A tyrosine on a helix of the target, an Activator of Hsp90 ATPase homologue 1/2-like C-terminal domain-containing protein, sits beside loops rich in acidic residues. A 75-residue minibinder lays its third helix across this site. All structures and binding outcomes here are a model's predictions, not measurements.

Target: MAIPTGTIKQKIKFNCTPKQIYEAFMDSKKHSKFTDTESVLDPKVGGKFVCGDGYMKGKTIELIPNKKIVQTWIADQDNWPKKHFSEISLNFKEINDGTELEFTHVGVPEVCVKDIEKGWHDYYWDPLKEYFDKINKKKKSTKR

Starting binder: QPPFDSRYEARADEMEELYRRHGGDRASGARMSPRERFILRHSIRRALRHLREEGGAAYLIRRLERLYRALFGDQ

The predicted pose of the binder on its target:
Amino acid sequence: MAIPTGTIKQKIKFNCTPKQIYEAFMDSKKHSKFTDTESVLDPKVGGKFVCGDGYMKGKTIELIPNKKIVQTWIADQDNWPKKHFSEISLNFKEINDGTELEFTHVGVPEVCVKDIEKGWHDYYWDPLKEYFDKINKKKKSTKR
Amino acid sequence: QPPFDSRYEARADEMEELYRRHGGDRASGARMSPRERFILRHSIRRALRHLREEGGAAYLIRRLERLYRALFGDQ
């Protein structure tokens, strides 16, 4: 029997290129750095990841370099059923002043949706904004 | 003179309380759920990075370093 699930959809803009944000997700060192956690990914289709010090796990289903990442996704928390996989989709679009992320997270246990939705902002998007502002601010300073 | 600012002291107080709630010893981190460990490790590491980069008070940096070691060891 399927459990009740919900979908999270978010749009976030970053001061970065599509390549920069794609690599921040798919490179273990960059992922670990912006999240301030130990995160390890095998950066290929079929590759597994264990991120957030083991809190988040999954497998990469689809990659389009610098444009798209699709992964299965499971959280290790009490109200997340064991072996219940959700799916995240990240689509990166270059815009005038950076990159827009279209983020979709489907199959999230309904009881978790509110916490997971907030958690994406708290532990991913806000830290990523800070990370790219620092990197690209430093890059601009060097140009001067 | 005064601590870098009250936000990091308040955060440290909250994190130390959670540490005590889970025993207040070297096994406290292992007693925490994976979500609690993720949130605490992220919060402490991020606070330390900000304090070090902005010249935060040494006592507060050492306080957070001790808490991190108590929860996660030398990892």
């Amino acid at each position: 029997m399927a459990i009740p699930t919900g979908t999270i959809k978010q749009k976030i803009k970053f001061n970065c290129t599509p390549k920069q944000i794609y690599e921040a997700f798919m490179d273990s060192k960059k992922h670990s750095k912006f999240t301030d956690t130990e995160s390890v990914l095998d950066p290929k289709v079929g590759g597994k990841f264990v991120c957030g010090d083991g809190y988040m796990k999954g497998k990469t289903i689809e990659l389009i370099p610098n444009k798209k990442i699709v992964q299965t996704w499971i959280a290790d928390q009490d109200n997340w059923p064991k072996k219940h996989f959700s799916e995240i989709s990240l689509n990166f679009k270059e815009i005038n002043d950076g990159t827009e992320l279209e983020f979709t997270h489907v199959g999230v246990p309904e009881v978790c949706v509110k916490d997971i939705e907030k958690g994406w902002h708290d532990y991913y998007w806000d830290p990523l904004k800070e990370y790219f502002d620092k990197i690209n601010k430093k890059k601009k300073s060097t140009k001067r | 003179q005064p601590p870098f600012d009250s936000r990091y002291e308040a955060r440290a107080d909250e994190m130390e309380e959670l540490y005590r709630r889970h025993g207040g010893d070297r096994a406290s981190g292992a007693r925490m759920s994976p979500r609690e460990r993720f949130i605490l490790r992220h919060s402490i590491r991020r606070a330390l990075r900000h304090l070090r980069e902005e010249g935060g008070a040494a006592y507060l940096i050492r306080r957070l370093e001790r808490l991190y070691r108590a929860l996660f060891g030398d990892q």

That tyrosine is Tyr123. Edits are always to the binder, while three-letter names denote target residues unless assigned to the binder. Each variant is compared with the template, the best design so far.

## Variant 1

What follows from changing arginine 35 to tyrosine, phenylalanine 38 to threonine and arginine 41 to glutamate?

Prediction: Binding is expected to weaken greatly, with no reliable pose. The template's phenylalanine rests against Gly52, Tyr55, Met56 and Tyr123, a patch threonine probably cannot fill. Glutamate may also repel Asp53.

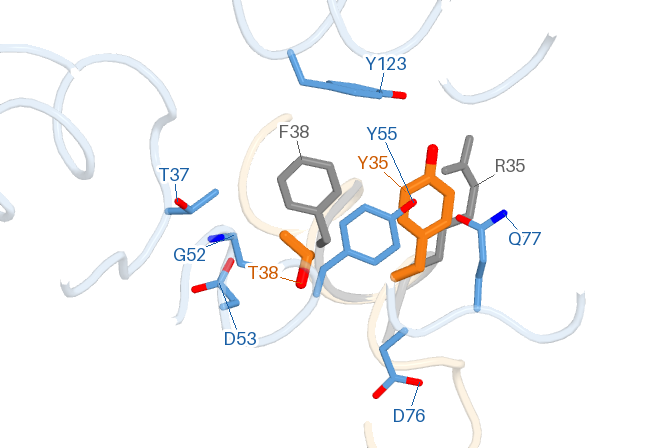
Tyrosine 35 and threonine 38 overlaid on the earlier pose near Tyr55 and Tyr123, with old side chains gray, new ones orange and target residues blue. Each close-up shows one of several predicted models, with close polar atoms joined by dashes; the text goes by what most predictions agree on, which may be fewer bonds.

## Variant 2

What about arginine 35 to lysine alone?

Prediction: This variant is more likely to bind, by the model, and becomes the template. Lysine gives up arginine's hydrogen bonds to Tyr55 and Gln77 but still lies against both. It adds a salt bridge with Asp115, plausibly the source of the gain.

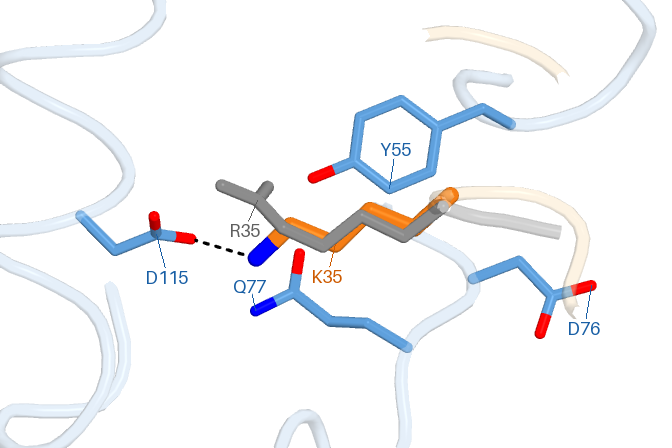
Arginine 35 to lysine, with Tyr55, Gln77 and Asp115.

## Variant 3

How do proline 34 to leucine, leucine 40 to alanine and serine 43 to histidine fare?

Prediction: They are predicted to strengthen binding and are carried forward. Leucine keeps proline's contact with Asp76, and position 40 stays off the interface. Histidine reaches Tyr123, which serine did not; this ring contact may help, though it is not tested alone.

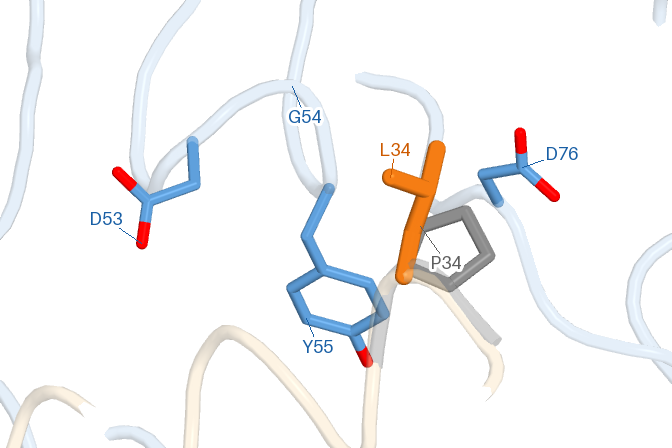
Proline 34 to leucine, near Tyr55 and Asp76.

## Variant 4

What comes of leucine 34 to isoleucine, arginine 37 to lysine, arginine 41 to tyrosine and arginine 46 to leucine?

Prediction: The variant is predicted to bind far worse and cannot be placed confidently. Uncharged residues at 41 and 46 cannot keep the salt bridges to Asp53 and Glu130, a likely cost.

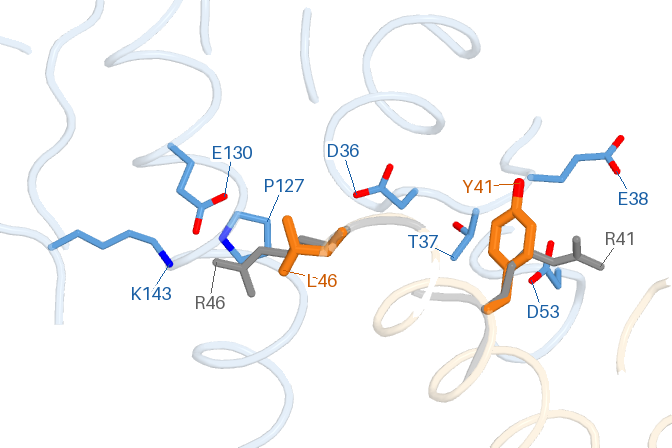
Leucine 46 and tyrosine 41 on the earlier pose, near Glu130 and Asp53.

## Variant 5

Suppose we change leucine 34 to phenylalanine, isoleucine 39 to leucine, arginine 45 to glutamine and glutamate 53 to lysine?

Prediction: By the model, binding is much less likely and the pose uncertain. Lysine puts a like charge where glutamate paired with Lys134, though altered packing against Asp76, Tyr123 or Asp36 could also contribute.

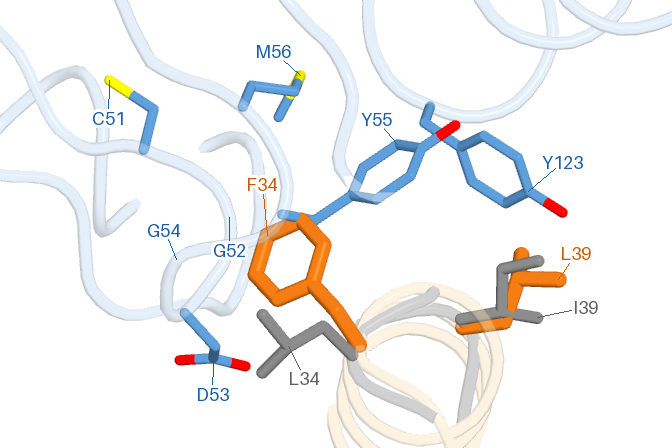
Phenylalanine 34 and leucine 39 on the earlier pose, near Tyr55 and Tyr123.

## Variant 6

Does proline 3 to alanine matter?

Prediction: Predicted binding is about the same, and the template stays. Neither residue in this loop steadily touches the target.

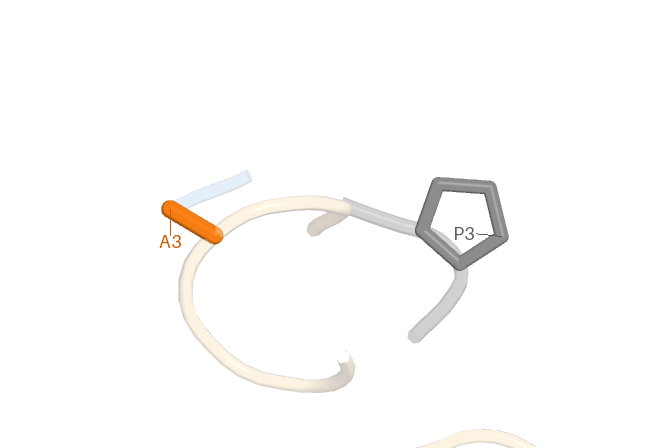
Proline 3 to alanine, old binder overlaid on the new pose, with no target residue nearby.

## Variant 7

What of lysine 35 to glutamate, phenylalanine 38 to tyrosine, arginine 46 to tyrosine and glutamate 53 to glutamine?

Prediction: The set is predicted to weaken binding sharply, leaving no dependable pose. It removes the charged partners of Asp115, Glu130 and Lys134, and the added hydroxyl at 38 may crowd the patch around Met56.

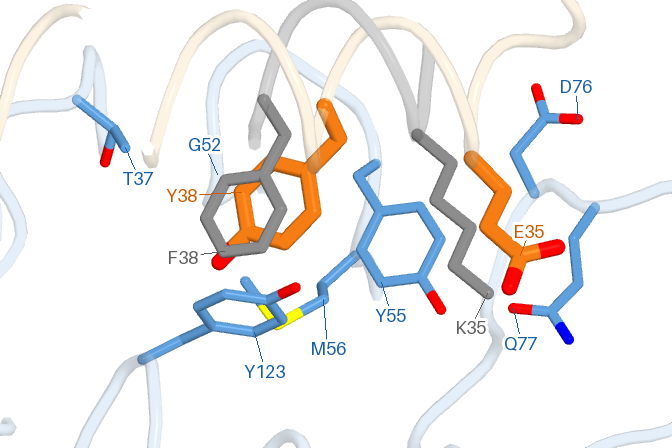
Tyrosine 38 and glutamate 35, with Tyr55, Met56 and Tyr123.

## Variant 8

How does the binder take leucine 34 to phenylalanine, phenylalanine 38 to lysine, histidine 42 to methionine and histidine 50 to methionine?

Prediction: It is far less likely to bind, by the model, and its placement is unclear. Lysine probably suits the phenylalanine's largely nonpolar patch poorly, and methionines cannot reproduce the histidines' hydrogen bonds to the Thr35 backbone and Glu130.

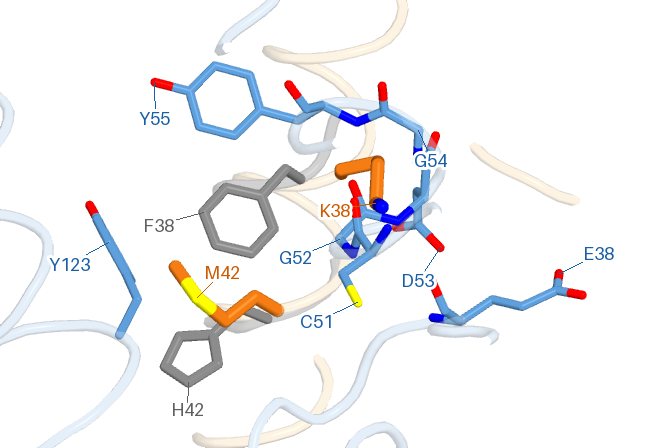
Lysine 38 and methionine 42 on the earlier pose, near Tyr55 and Tyr123.

## Variant 9

And isoleucine 39 to leucine, arginine 45 to glutamate and arginine 49 to leucine?

Prediction: Much weaker binding is predicted, without a trustworthy pose. Both arginines met Asp36, the second through a salt bridge, so that aspartate would lose its partner and face a like charge.

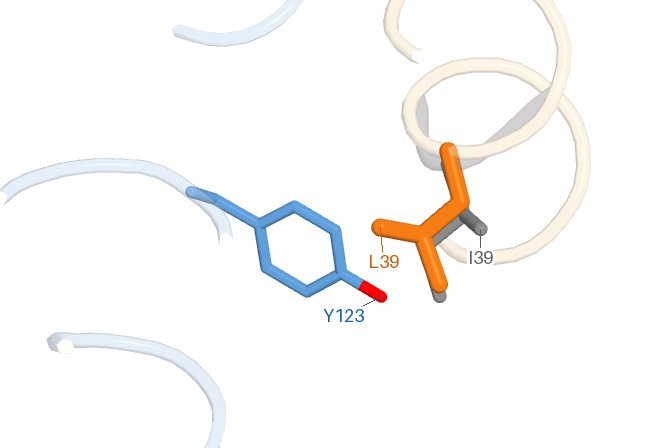
Isoleucine 39 to leucine on the earlier pose, beside Tyr123.

## Variant 10

What happens with arginine 45 to glutamine, arginine 49 to lysine and glutamate 53 to glutamine?

Prediction: This variant is predicted to bind worse. The contacts with Asp36 survive, but glutamine 53 only grazes Lys134, without the salt bridge. The binder's His42 also loses its hold on Thr35 and Pro127, suggesting a small shift of the helix.

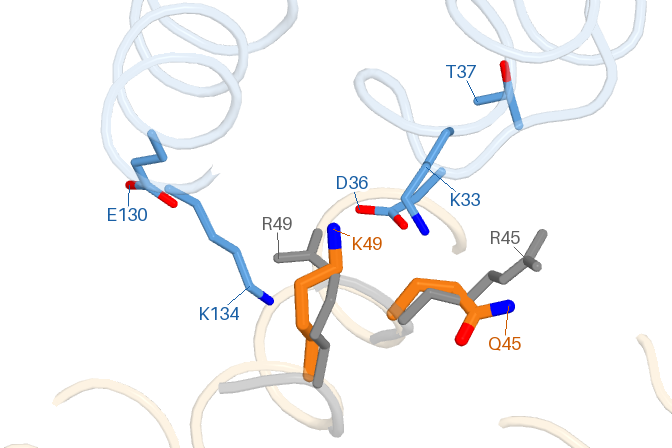
Lysine 49 and glutamine 45, with Asp36, Glu130 and Lys134.

## Variant 11

What do glutamine 1 to asparagine, alanine 27 to aspartate and alanine 40 to leucine do?

Prediction: They make binding less likely, by the model. None has a steady target contact before or after, so the contacts offer no explanation.

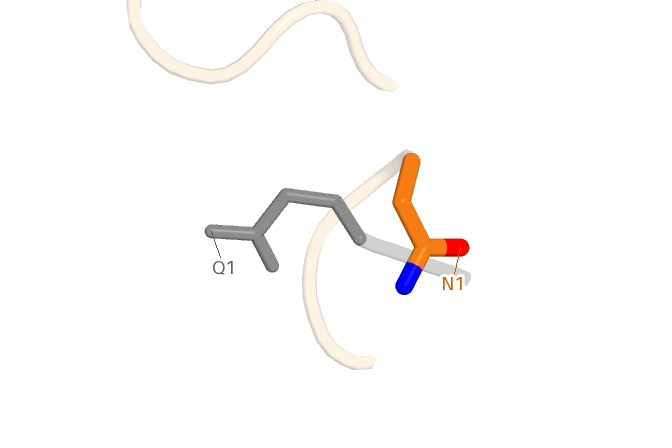
Glutamine 1 to asparagine, old binder overlaid on the new pose, away from the target.

## Variant 12

Where do lysine 35 to phenylalanine, arginine 45 to asparagine and glutamate 53 to tyrosine lead?

Prediction: Binding is predicted to weaken. Phenylalanine keeps Tyr55 but loses Gln77 and Asp115, and tyrosine lets go of Lys134. Asparagine's new hydrogen bond to the Asp36 backbone apparently cannot offset the lost salt bridges.

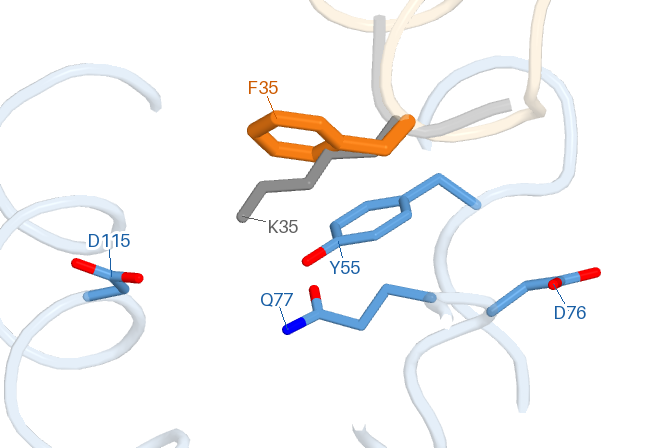
Lysine 35 to phenylalanine, with Tyr55, Gln77 and Asp115.

## Variant 13

How about arginine 37 to isoleucine, arginine 45 to phenylalanine and glutamate 53 to aspartate?

Prediction: The design is predicted to bind much worse. Yet isoleucine meets Asp53, phenylalanine lies against Asp36 and aspartate still pairs with Lys134. Losing positive charge beside acidic loops may be responsible, as may the binder's His42 moving its backbone hydrogen bond from Thr35 to Asp122.

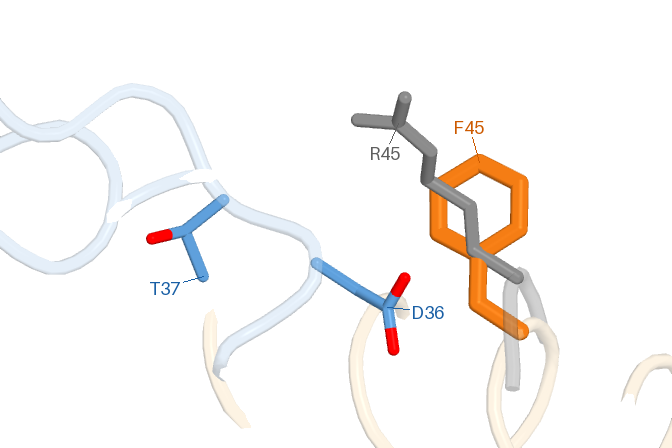
Arginine 45 to phenylalanine, beside Asp36 and Thr37.

## Variant 14

What is the effect of histidine 50 to isoleucine?

Prediction: The modelled chance of binding is essentially unchanged, so the template is kept. A hydrogen bond to Glu130 gives way to a glancing contact, which suggests that bond is dispensable.

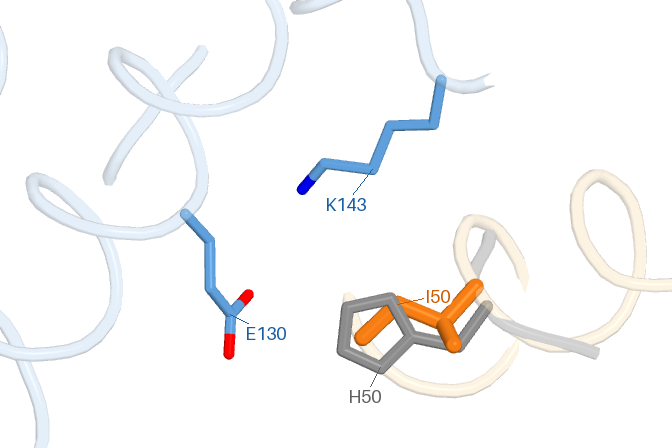
Histidine 50 to isoleucine, near Glu130 and Lys143.

## Variant 15

What results from lysine 35 to glycine, arginine 37 to tyrosine, arginine 41 to leucine and arginine 46 to tyrosine?

Prediction: Binding becomes far less likely, by the model, and no convincing pose emerges. The binder sheds its partners for Asp115, Asp53 and Glu130, and glycine may loosen the helix.

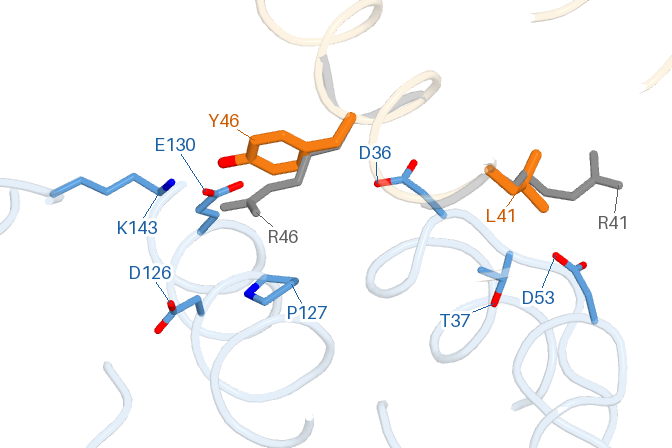
Tyrosine 46 and leucine 41 on the earlier pose, near Glu130 and Asp53.

## Variant 16

What follows from histidine 22 to asparagine, leucine 71 to isoleucine, aspartate 74 to proline and glutamine 75 to glutamate?

Prediction: This variant is predicted to bind better and becomes the template. The edits lie in the first helix, fourth helix and tail, without steady target contacts, so any effect is presumably indirect. The binder's Arg45 gains a salt bridge with Glu38, and its Arg46 now rests on Pro127.

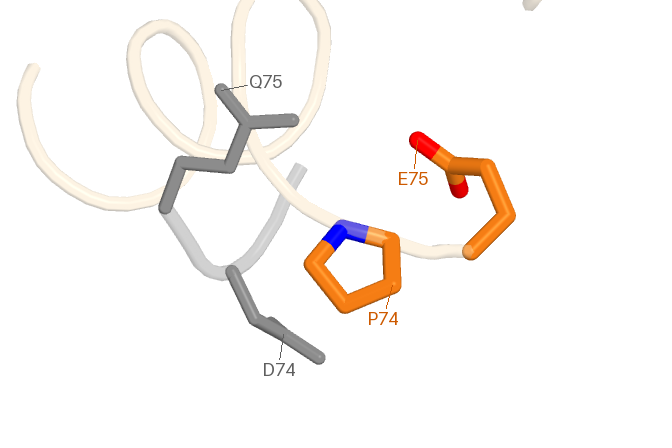
Glutamate 75 and proline 74, old binder overlaid on the new pose, with no target residue in range.

## Variant 17

How do isoleucine 39 to methionine, arginine 46 to histidine, arginine 49 to phenylalanine and glutamate 54 to tyrosine compare?

Prediction: They are predicted to weaken binding greatly. Methionine sits more fully against Tyr123, and position 54 stays clear of the target. Histidine keeps only a hydrogen bond to Glu130, and phenylalanine loses the salt bridges to Asp36 and Glu130, so missing charge is the likely cause.

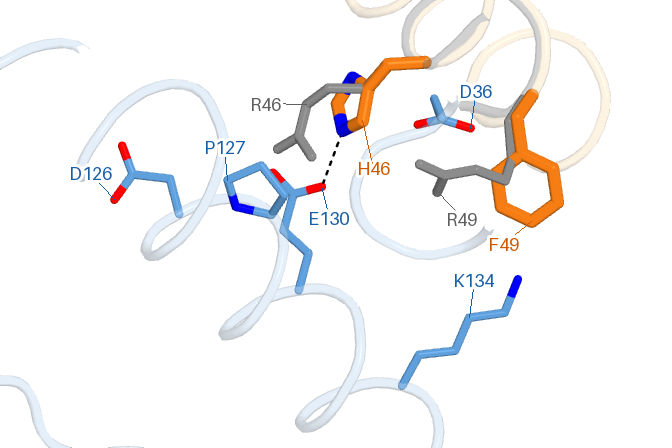
Histidine 46 and phenylalanine 49, with Asp36, Glu130 and Lys134.

## Variant 18

What about phenylalanine 38 to tyrosine, histidine 42 to aspartate, arginine 46 to lysine and arginine 49 to glutamate?

Prediction: The variant is predicted to bind far worse, with no settled pose. Glutamate probably repels Asp36 and Glu130, arginine's former partners, while aspartate removes the ring lying against Tyr123 and Pro127.

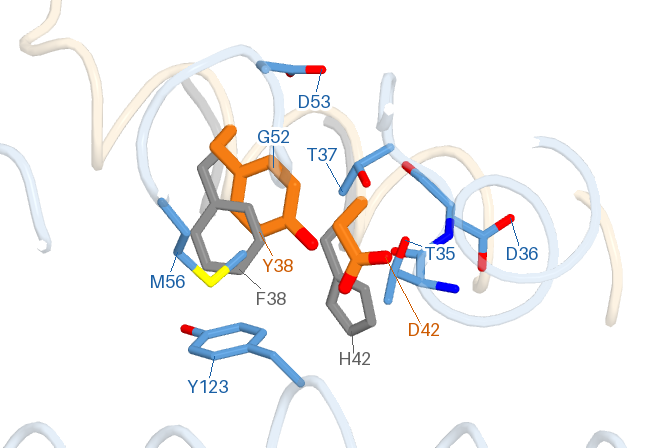
Tyrosine 38 and aspartate 42 on the earlier pose, near Thr35, Met56 and Tyr123.

## What the target wants

The best design is variant 16, which also carries the edits of variants 2 and 3. It is predicted to bind far better than the start, with a confidently modelled interface.

Final binder: QPPFDSRYEARADEMEELYRRNGGDRASGARMSLKERFIARHHIRRALRHLREEGGAAYLIRRLERLYRAIFGPE

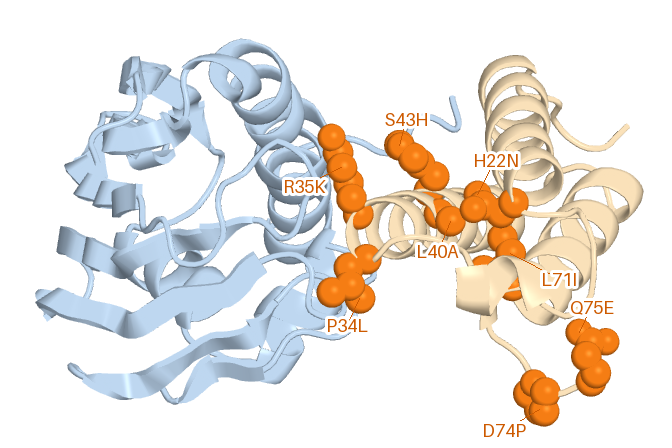
The final complex, target pale blue and binder pale orange, with side chains that differ from the start as orange spheres.

The predictions favor a helix with rings at its center: the binder's Phe38 against Tyr55, Met56 and Tyr123, and its His42 and His43 against Tyr123. Around them they favor positive side chains, with lysine at 35 for Asp115 and arginines at 41 for Asp53, 45 for Glu38, 46 for Glu130, and 49 for Asp36 and Glu130. Leucine at 34 covers Asp76, glutamate at 53 pairs with Lys134, and position 50 tolerates isoleucine.

Most of these preferences are inferred from combined edits; only lysine 35 is an improvement shown alone. The predictions argue against replacing the central phenylalanine, trading the salt-bridging residues for uncharged ones, or pointing acidic side chains at the target's acidic loops.